User: A tyrosine on a strand, with cysteines and acidic loop residues nearby, marks this site on the LytTR family DNA-binding domain-containing protein of Leuconostoc lactis.

The target: MTLPSSHQREIVDVNDMIYIASNVMASHRATIYCEQRQIDLRATMKTLADLSDKLIQIHAAYVINRDKICYLDWHNHTVILDTCVALPYSKRHFKQLQTLLKSSIDKM

The starting minibinder: MIIEKIVKKLIERAKREKAKPKLVLNRYSLELYVKRRGIELSEKEMDELMKIMRKKYKKLGFEVYSDKESKKLIKEALQ

Modelled complex:
């Protein structure tokens, strides 16, 4: 997929993406955490989530790759990814995440 | 050798991420990590990998769940 940029250096394989974080205090700045690198760019979480059906916004500050979901800790409202990263999710996303988790396990 | 490569990659990732997402190690997530990336490890190799990762995570101050705690959380999430 191509990131919202005019430069070819911003072409990224979505399968390489783990999650995306924004700094809500820094206007529309985001960091994409990939398997082997990170990419800093000016973009919103909504814009980045709309680039692929694999990217799910789970929080005002976080987008995840649905294929990296490992499990949920609903007591702490966190999703755990297979790289051992735990990210907070907004309560409204719990049912969506639960459905995605069940689907991920069935494919195993 | 393959175990050393996996450990290096995951530890470098843990150190590199500056945003403070919580880092949580458990055996289930590590099994998915290797499986989803096409890495085949025997049960003994997985035991060794988990042992090494547990030591390094604790040394860096990150949380490590016991196998019992991890299985409970996974079961609860699927219910």
């Amino acid at each position: 997929m191509t990131l919202p940029s005019s430069h070819q250096r911003e072409i990224v394989d979505v399968n390489d993406m783990i999650y995306i974080a924004s700094n809500v205090m820094a206007s529309h700045r985001a960091t994409i955490y990939c398997e082997q690198r990170q990419i800093d760019l000016r973009a919103t979480m909504k814009t980045l989530a709309d680039l692929s059906d694999k990217l799910i916004q789970i929080h005002a500050a976080y987008v995840i790759n649905r294929d990296k979901i490992c499990y949920l800790d609903w007591h702490n409202h966190t999703v755990i990814l297979d790289t051992c990263v735990a990210l907070p999710y907004s309560k409204r996303h719990f049912k969506q995440l639960q459905t995605l988790l069940k689907s991920s396990i069935d494919k195993m | 050798m393959i175990i050393e490569k996996i450990v290096k990659k995951l530890i470098e990732r843990a150190k590199r991420e500056k945003a403070k997402p919580k880092l949580v190690l458990n055996r289930y997530s590590l099994e998915l990590y290797v499986k989803r990336r096409g890495i085949e490890l025997s049960e003994k190799e997985m035991d060794e990998l988990m042992k090494i990762m547990r030591k390094k995570y604790k040394k860096l101050g990150f949380e490590v769940y016991s196998d019992k705690e991890s299985k409970k959380l996974i079961k609860e999430a699927l219910q």

Model: The structures are computed, and every change in binding is a prediction rather than a measurement. Each variant is compared with its parent, the best design so far.

User: Binder S29, in helix 2, only grazes target C70, L81 and D82. Does S29->F help, hurt or do nothing?

Model: It is predicted to hurt. F29 rests against target C70, Y71, I80 and C84, but binder N26 and E76 lose their hydrogen bonds to target Y71 and H75. The ring may crowd its neighbours.

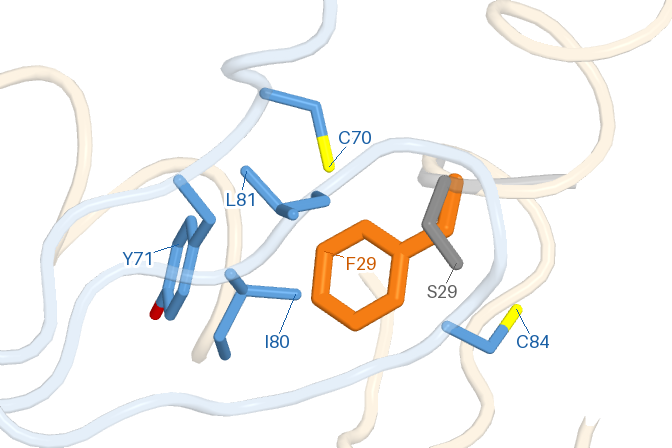
S29->F (old side chain gray, new orange) with target C70, Y71, I80 and C84 in blue. In every panel, a dashed line is a polar contact in that particular model; the text follows the consensus of the predictions, so the two can differ.

User: Binder R16, in helix 1, brushes the target from C34 to Q38. What's the outcome of R16->T?

Model: A predicted improvement, so this becomes the parent. T16 only skims target Q38. Binder R36 gains contact with target K68, while binder R13 loses its salt bridge to target E35. Removing a positive charge near target R37 may help.

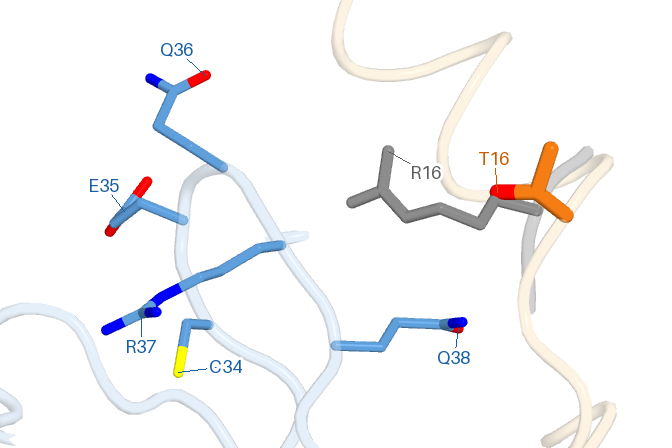
R16->T beside target C34 through Q38.

User: Binder R36, in helix 2, pairs with target D82 and hydrogen-bonds to target S104 and the backbone of D67, K68 and I69. How does R36->K compare with the parent?

Model: Its predicted affinity falls short. K36 pairs with target D67 instead, the binder shifts, and its E17 leaves target Y19 and Y33. Lysine keeps the charge but probably cannot reproduce arginine's fan of hydrogen bonds.

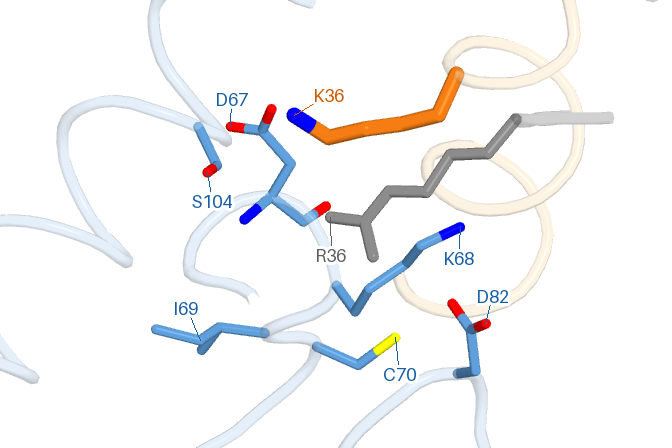
R36->K with target D67, K68, I69 and D82.

User: Binder L10, in helix 1, touches target T83, and binder loop residue N26 hydrogen-bonds to target Y71. Does L10->Y with N26->Q improve binding, or is it a liability?

Model: It's a predicted liability. Y10 adds contacts with target C84 and the D82 backbone, while Q26 touches Y71 without the hydrogen bond. Binder R13 also loses its bond to target C34. Neither mutation can be blamed alone.

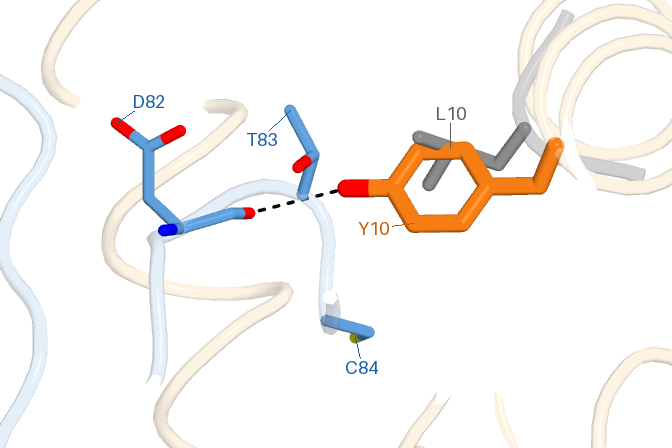
L10->Y near target D82, T83 and C84.

User: Binder L78, in helix 4, lies against target L101, K102 and I105. Which way does affinity move with L78->E?

Model: Upward in the prediction, and the mutation is kept. E78 makes no lasting target contact, so the contacts don't explain the gain, though glutamate generally suits an exposed position.

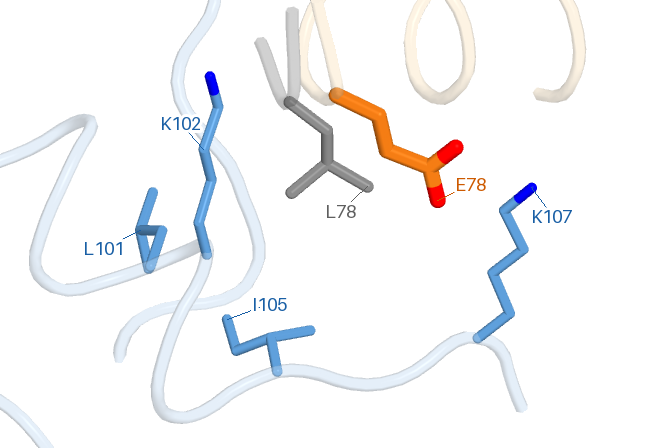
L78->E with target L101, K102 and I105.

User: In the binder's loops, A19 touches target Y33 and makes a backbone hydrogen bond to it, while Q79 grazes target Q98 and K102. How do you rate A19->L with Q79->R?

Model: The pair hurts predicted binding badly. L19 meets target A21 instead of Y33, and R79 finds no steady partner. Leucine may be too big to sit against Y33, but its effect isn't isolated.

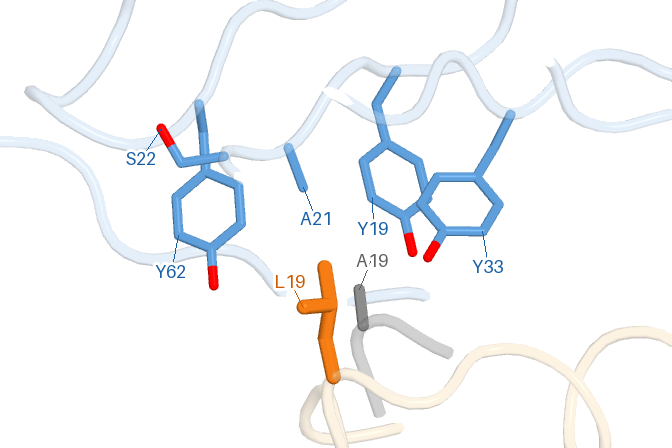
A19->L among target Y19, A21 and Y33.

User: Binder loop residue L23 leans on target V85. What comes of L23->Q?

Model: No meaningful shift is predicted, so the parent stays. Q23 only brushes target T83, C84 and V85, suggesting that leucine's contact is dispensable.

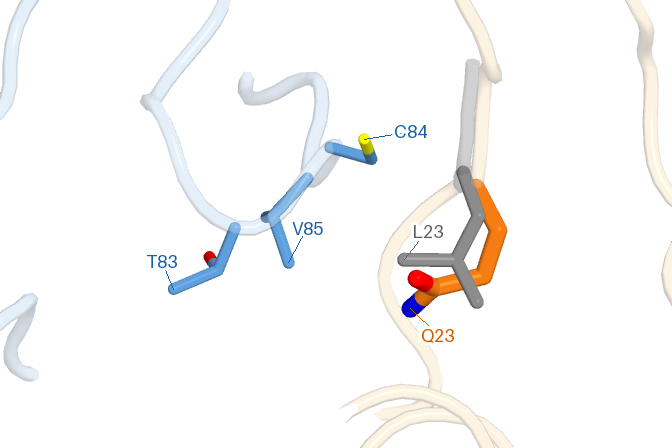
L23->Q beside target T83, C84 and V85.

User: Binder R13, in helix 1, touches target T83 and hydrogen-bonds to the backbone of target C34 and E35. How does R13->W measure up?

Model: It falls far below the parent in predicted affinity. W13 lies against target I18, Y19, Y33 and V85, without those bonds. Binder K9 and A19 also lose target E35 and Y33, respectively. Hydrophobic bulk seems a poor substitute for this polar network.

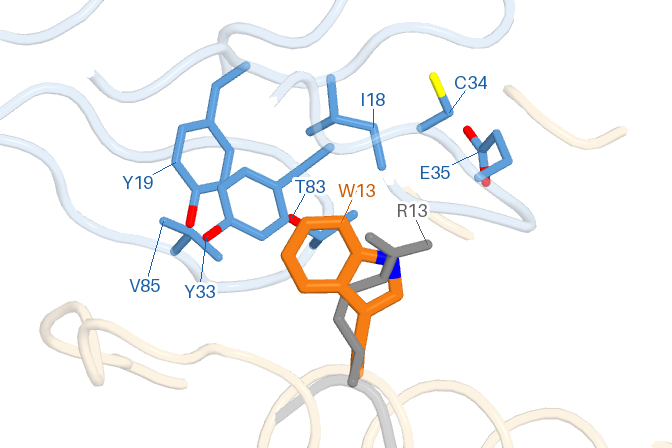
R13->W with target Y19, Y33, C34 and E35.

User: Binder Y57, in helix 3, contacts target C84. Is Y57->A a benefit or a liability?

Model: Neither; it's predicted to be neutral and isn't kept. A57 loses the contact, but binder F62 reaches C84, perhaps compensating.

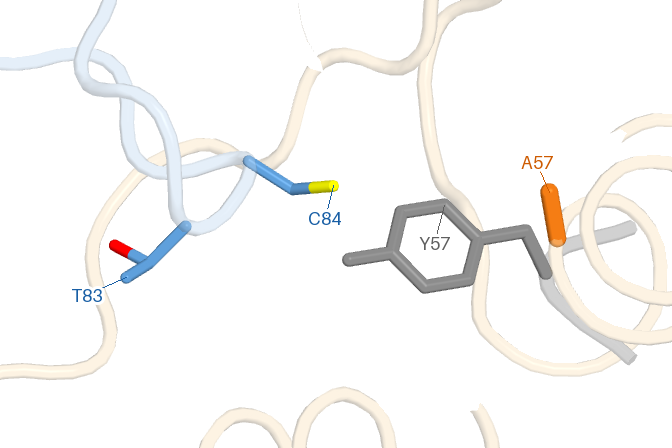
Y57->A near target T83 and C84.

User: Binder R36 still holds target D82 and the backbone from D67 to I69. Where does affinity go with R36->H?

Model: Sharply downward, as modelled, and the binder cannot be placed reliably. Histidine is shorter and mostly uncharged, so it probably supplies neither arginine's reach nor its salt bridge.

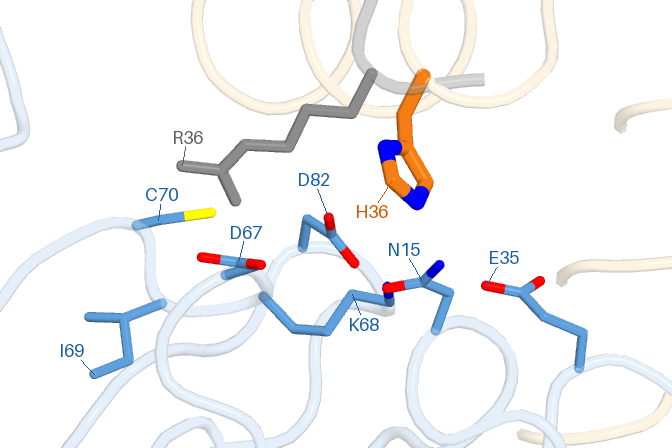
R36->H, laid onto the parent's pose, with target D67, K68, I69 and D82.

User: Binder A77, in helix 4, lightly touches target Y71, L72 and W74. Does A77->V help or hurt?

Model: It is expected to hurt. V77 reaches target L101, and the contacts offer no clear cause, though valine's branching suits a helix less well than alanine does.

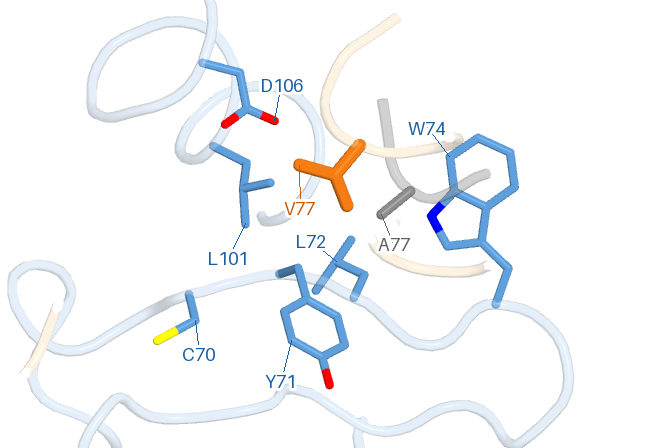
A77->V with target Y71, L72, W74 and L101.

User: Binder loop residue K22 rests on target A86 and pairs with its backbone, while binder Y57 touches target C84. What results from K22->Q with Y57->F?

Model: A reduction in predicted binding. Q22 keeps only the backbone bond, and F57 still touches C84. Since position 57 tolerates alanine, suspicion falls on Q22, but that is unproven.

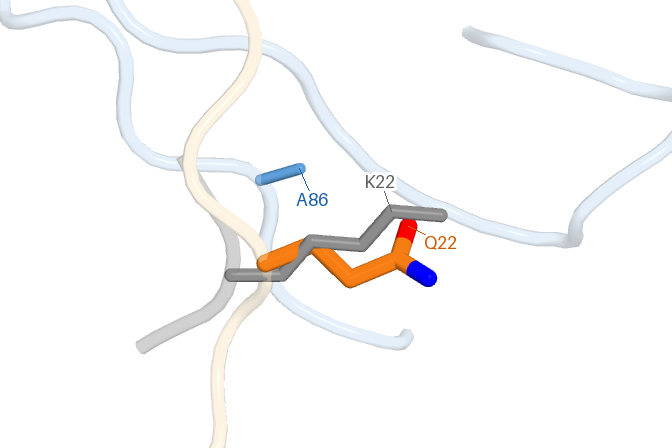
K22->Q beside target A86.

User: Binder Y28, in helix 2, covers target C70 and Y71. How does Y28->G compare with the parent?

Model: Its computed binding is far weaker. G28 has no steady target contact. Losing the ring probably uncovers this patch, and glycine may also loosen the helix.

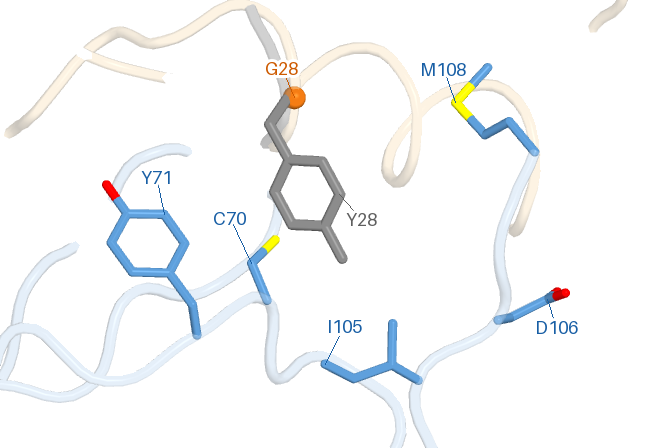
Y28->G with target C70 and Y71.

User: Binder loop residue V24 pairs backbone to backbone with target C84. Does V24->I improve binding or impair it?

Model: Neither, by prediction, so valine stays. I24 keeps the bond and adds contact with target A86. The backbone pairing presumably works with either side chain.

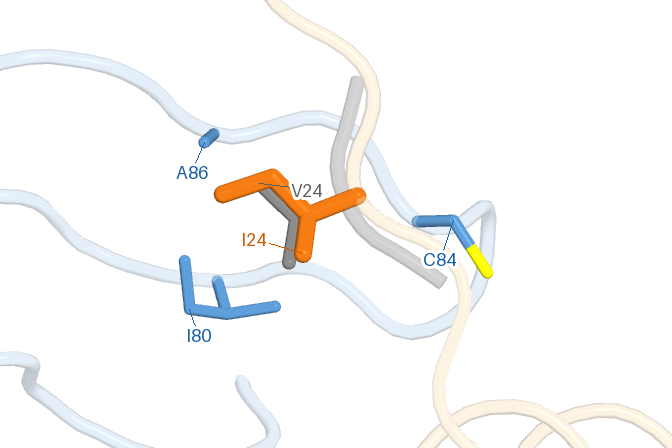
V24->I among target I80, C84 and A86.

User: Binder R37, in helix 2, forms salt bridges with target E35 and D82. Which direction does R37->S take affinity?

Model: Steeply downward in the prediction. S37 holds nothing on the target, and binder L10 and R13 lose target T83 and C34, respectively. Serine, short and neutral, likely leaves both acids without this partner.

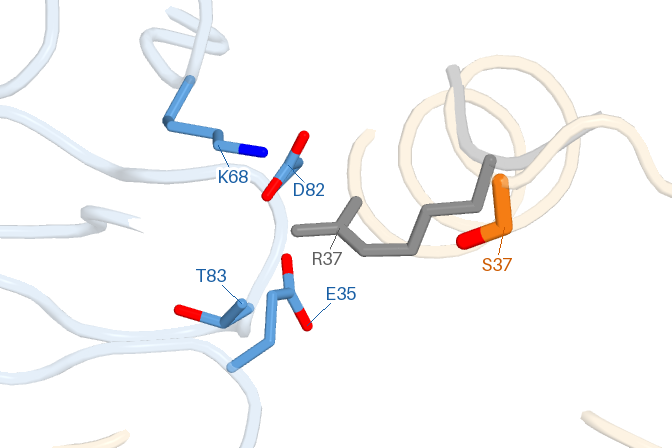
R37->S with target E35, K68 and D82.

User: In binder helix 4, S70 has no lasting target contact and L73 grazes target Y71. How do you rate S70->V with L73->S?

Model: The pair helps predicted binding and is carried forward. Both new residues sit against Y71, while binder V24 gains target I80 and A86, and binder A77 gains target L72. The helix may settle more snugly, but neither mutation earns the credit alone.

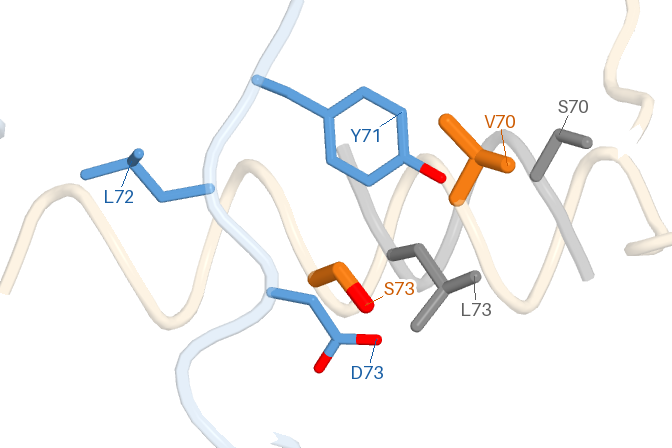
S70->V and L73->S with target Y71, L72 and D73.

User: Binder T16 skims target Q38. What's the outcome of T16->I?

Model: A predicted reduction. I16 also just skims Q38, and binder A19 no longer rests against target Y33. This edge may prefer a small polar residue to either isoleucine or arginine.

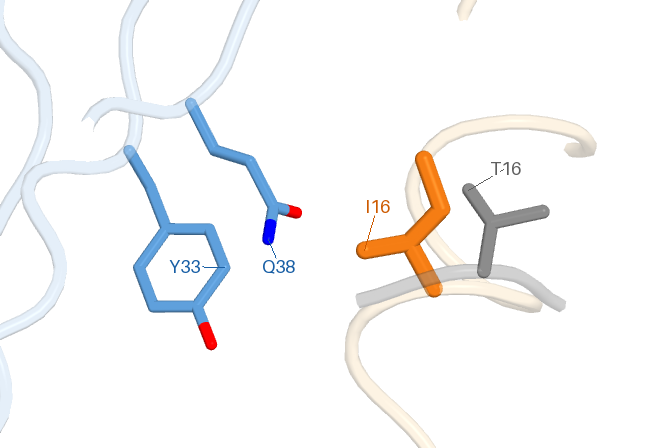
T16->I near target Y33 and Q38.

User: Binder R37 bridges target E35 and D82, and binder S73 touches target Y71. How does R37->N with S73->N compare with the parent?

Model: It is predicted to fall far short. N73 touches target Y71 and D73, but N37 loses both salt bridges. That echoes R37->S and is the likely cause, though N73 may contribute.

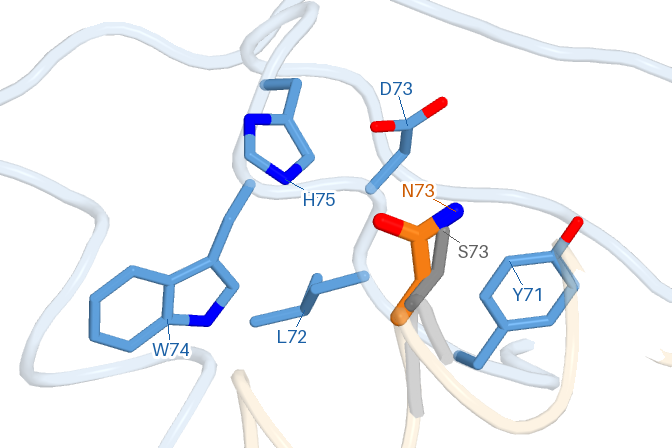
S73->N beside target Y71 through H75.

User: Which design is best overall?

Model: The one carrying R16->T, S70->V, L73->S and L78->E, predicted to bind far better than the start, with a confidently modelled interface.

Its sequence: MIIEKIVKKLIERAKTEKAKPKLVLNRYSLELYVKRRGIELSEKEMDELMKIMRKKYKKLGFEVYSDKEVKKSIKEAEQ

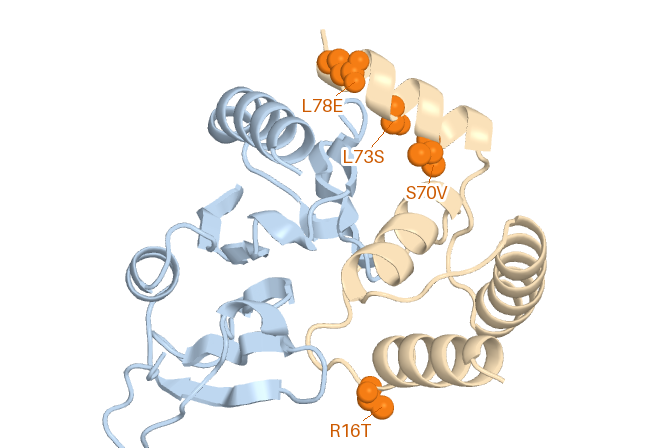
The final complex, with the target pale blue, the binder pale orange and the changed side chains as orange spheres.

User: What does this target want from a binder?

Model: The predictions favor arginines at binder positions 13, 36 and 37. R13 and R36 hydrogen-bond to the target's backbone, R36 and R37 pair with target D82, and R37 also reaches target E35. They favor a ring at binder 28 over target C70 and Y71, with binder V70 and S73 together against that tyrosine. Binder 22 and 24 pair with the backbone of target A86 and C84.

Small side chains appear to suit binder 16, 29, 77 and possibly 19, and glutamate beats leucine at 78. Positions 23, 24 and 57 tolerate some change. Avoid replacing the arginines, even with lysine at 36, stripping the ring from 28, or adding bulk just to gain contacts, which repeatedly accompanies weaker predicted binding.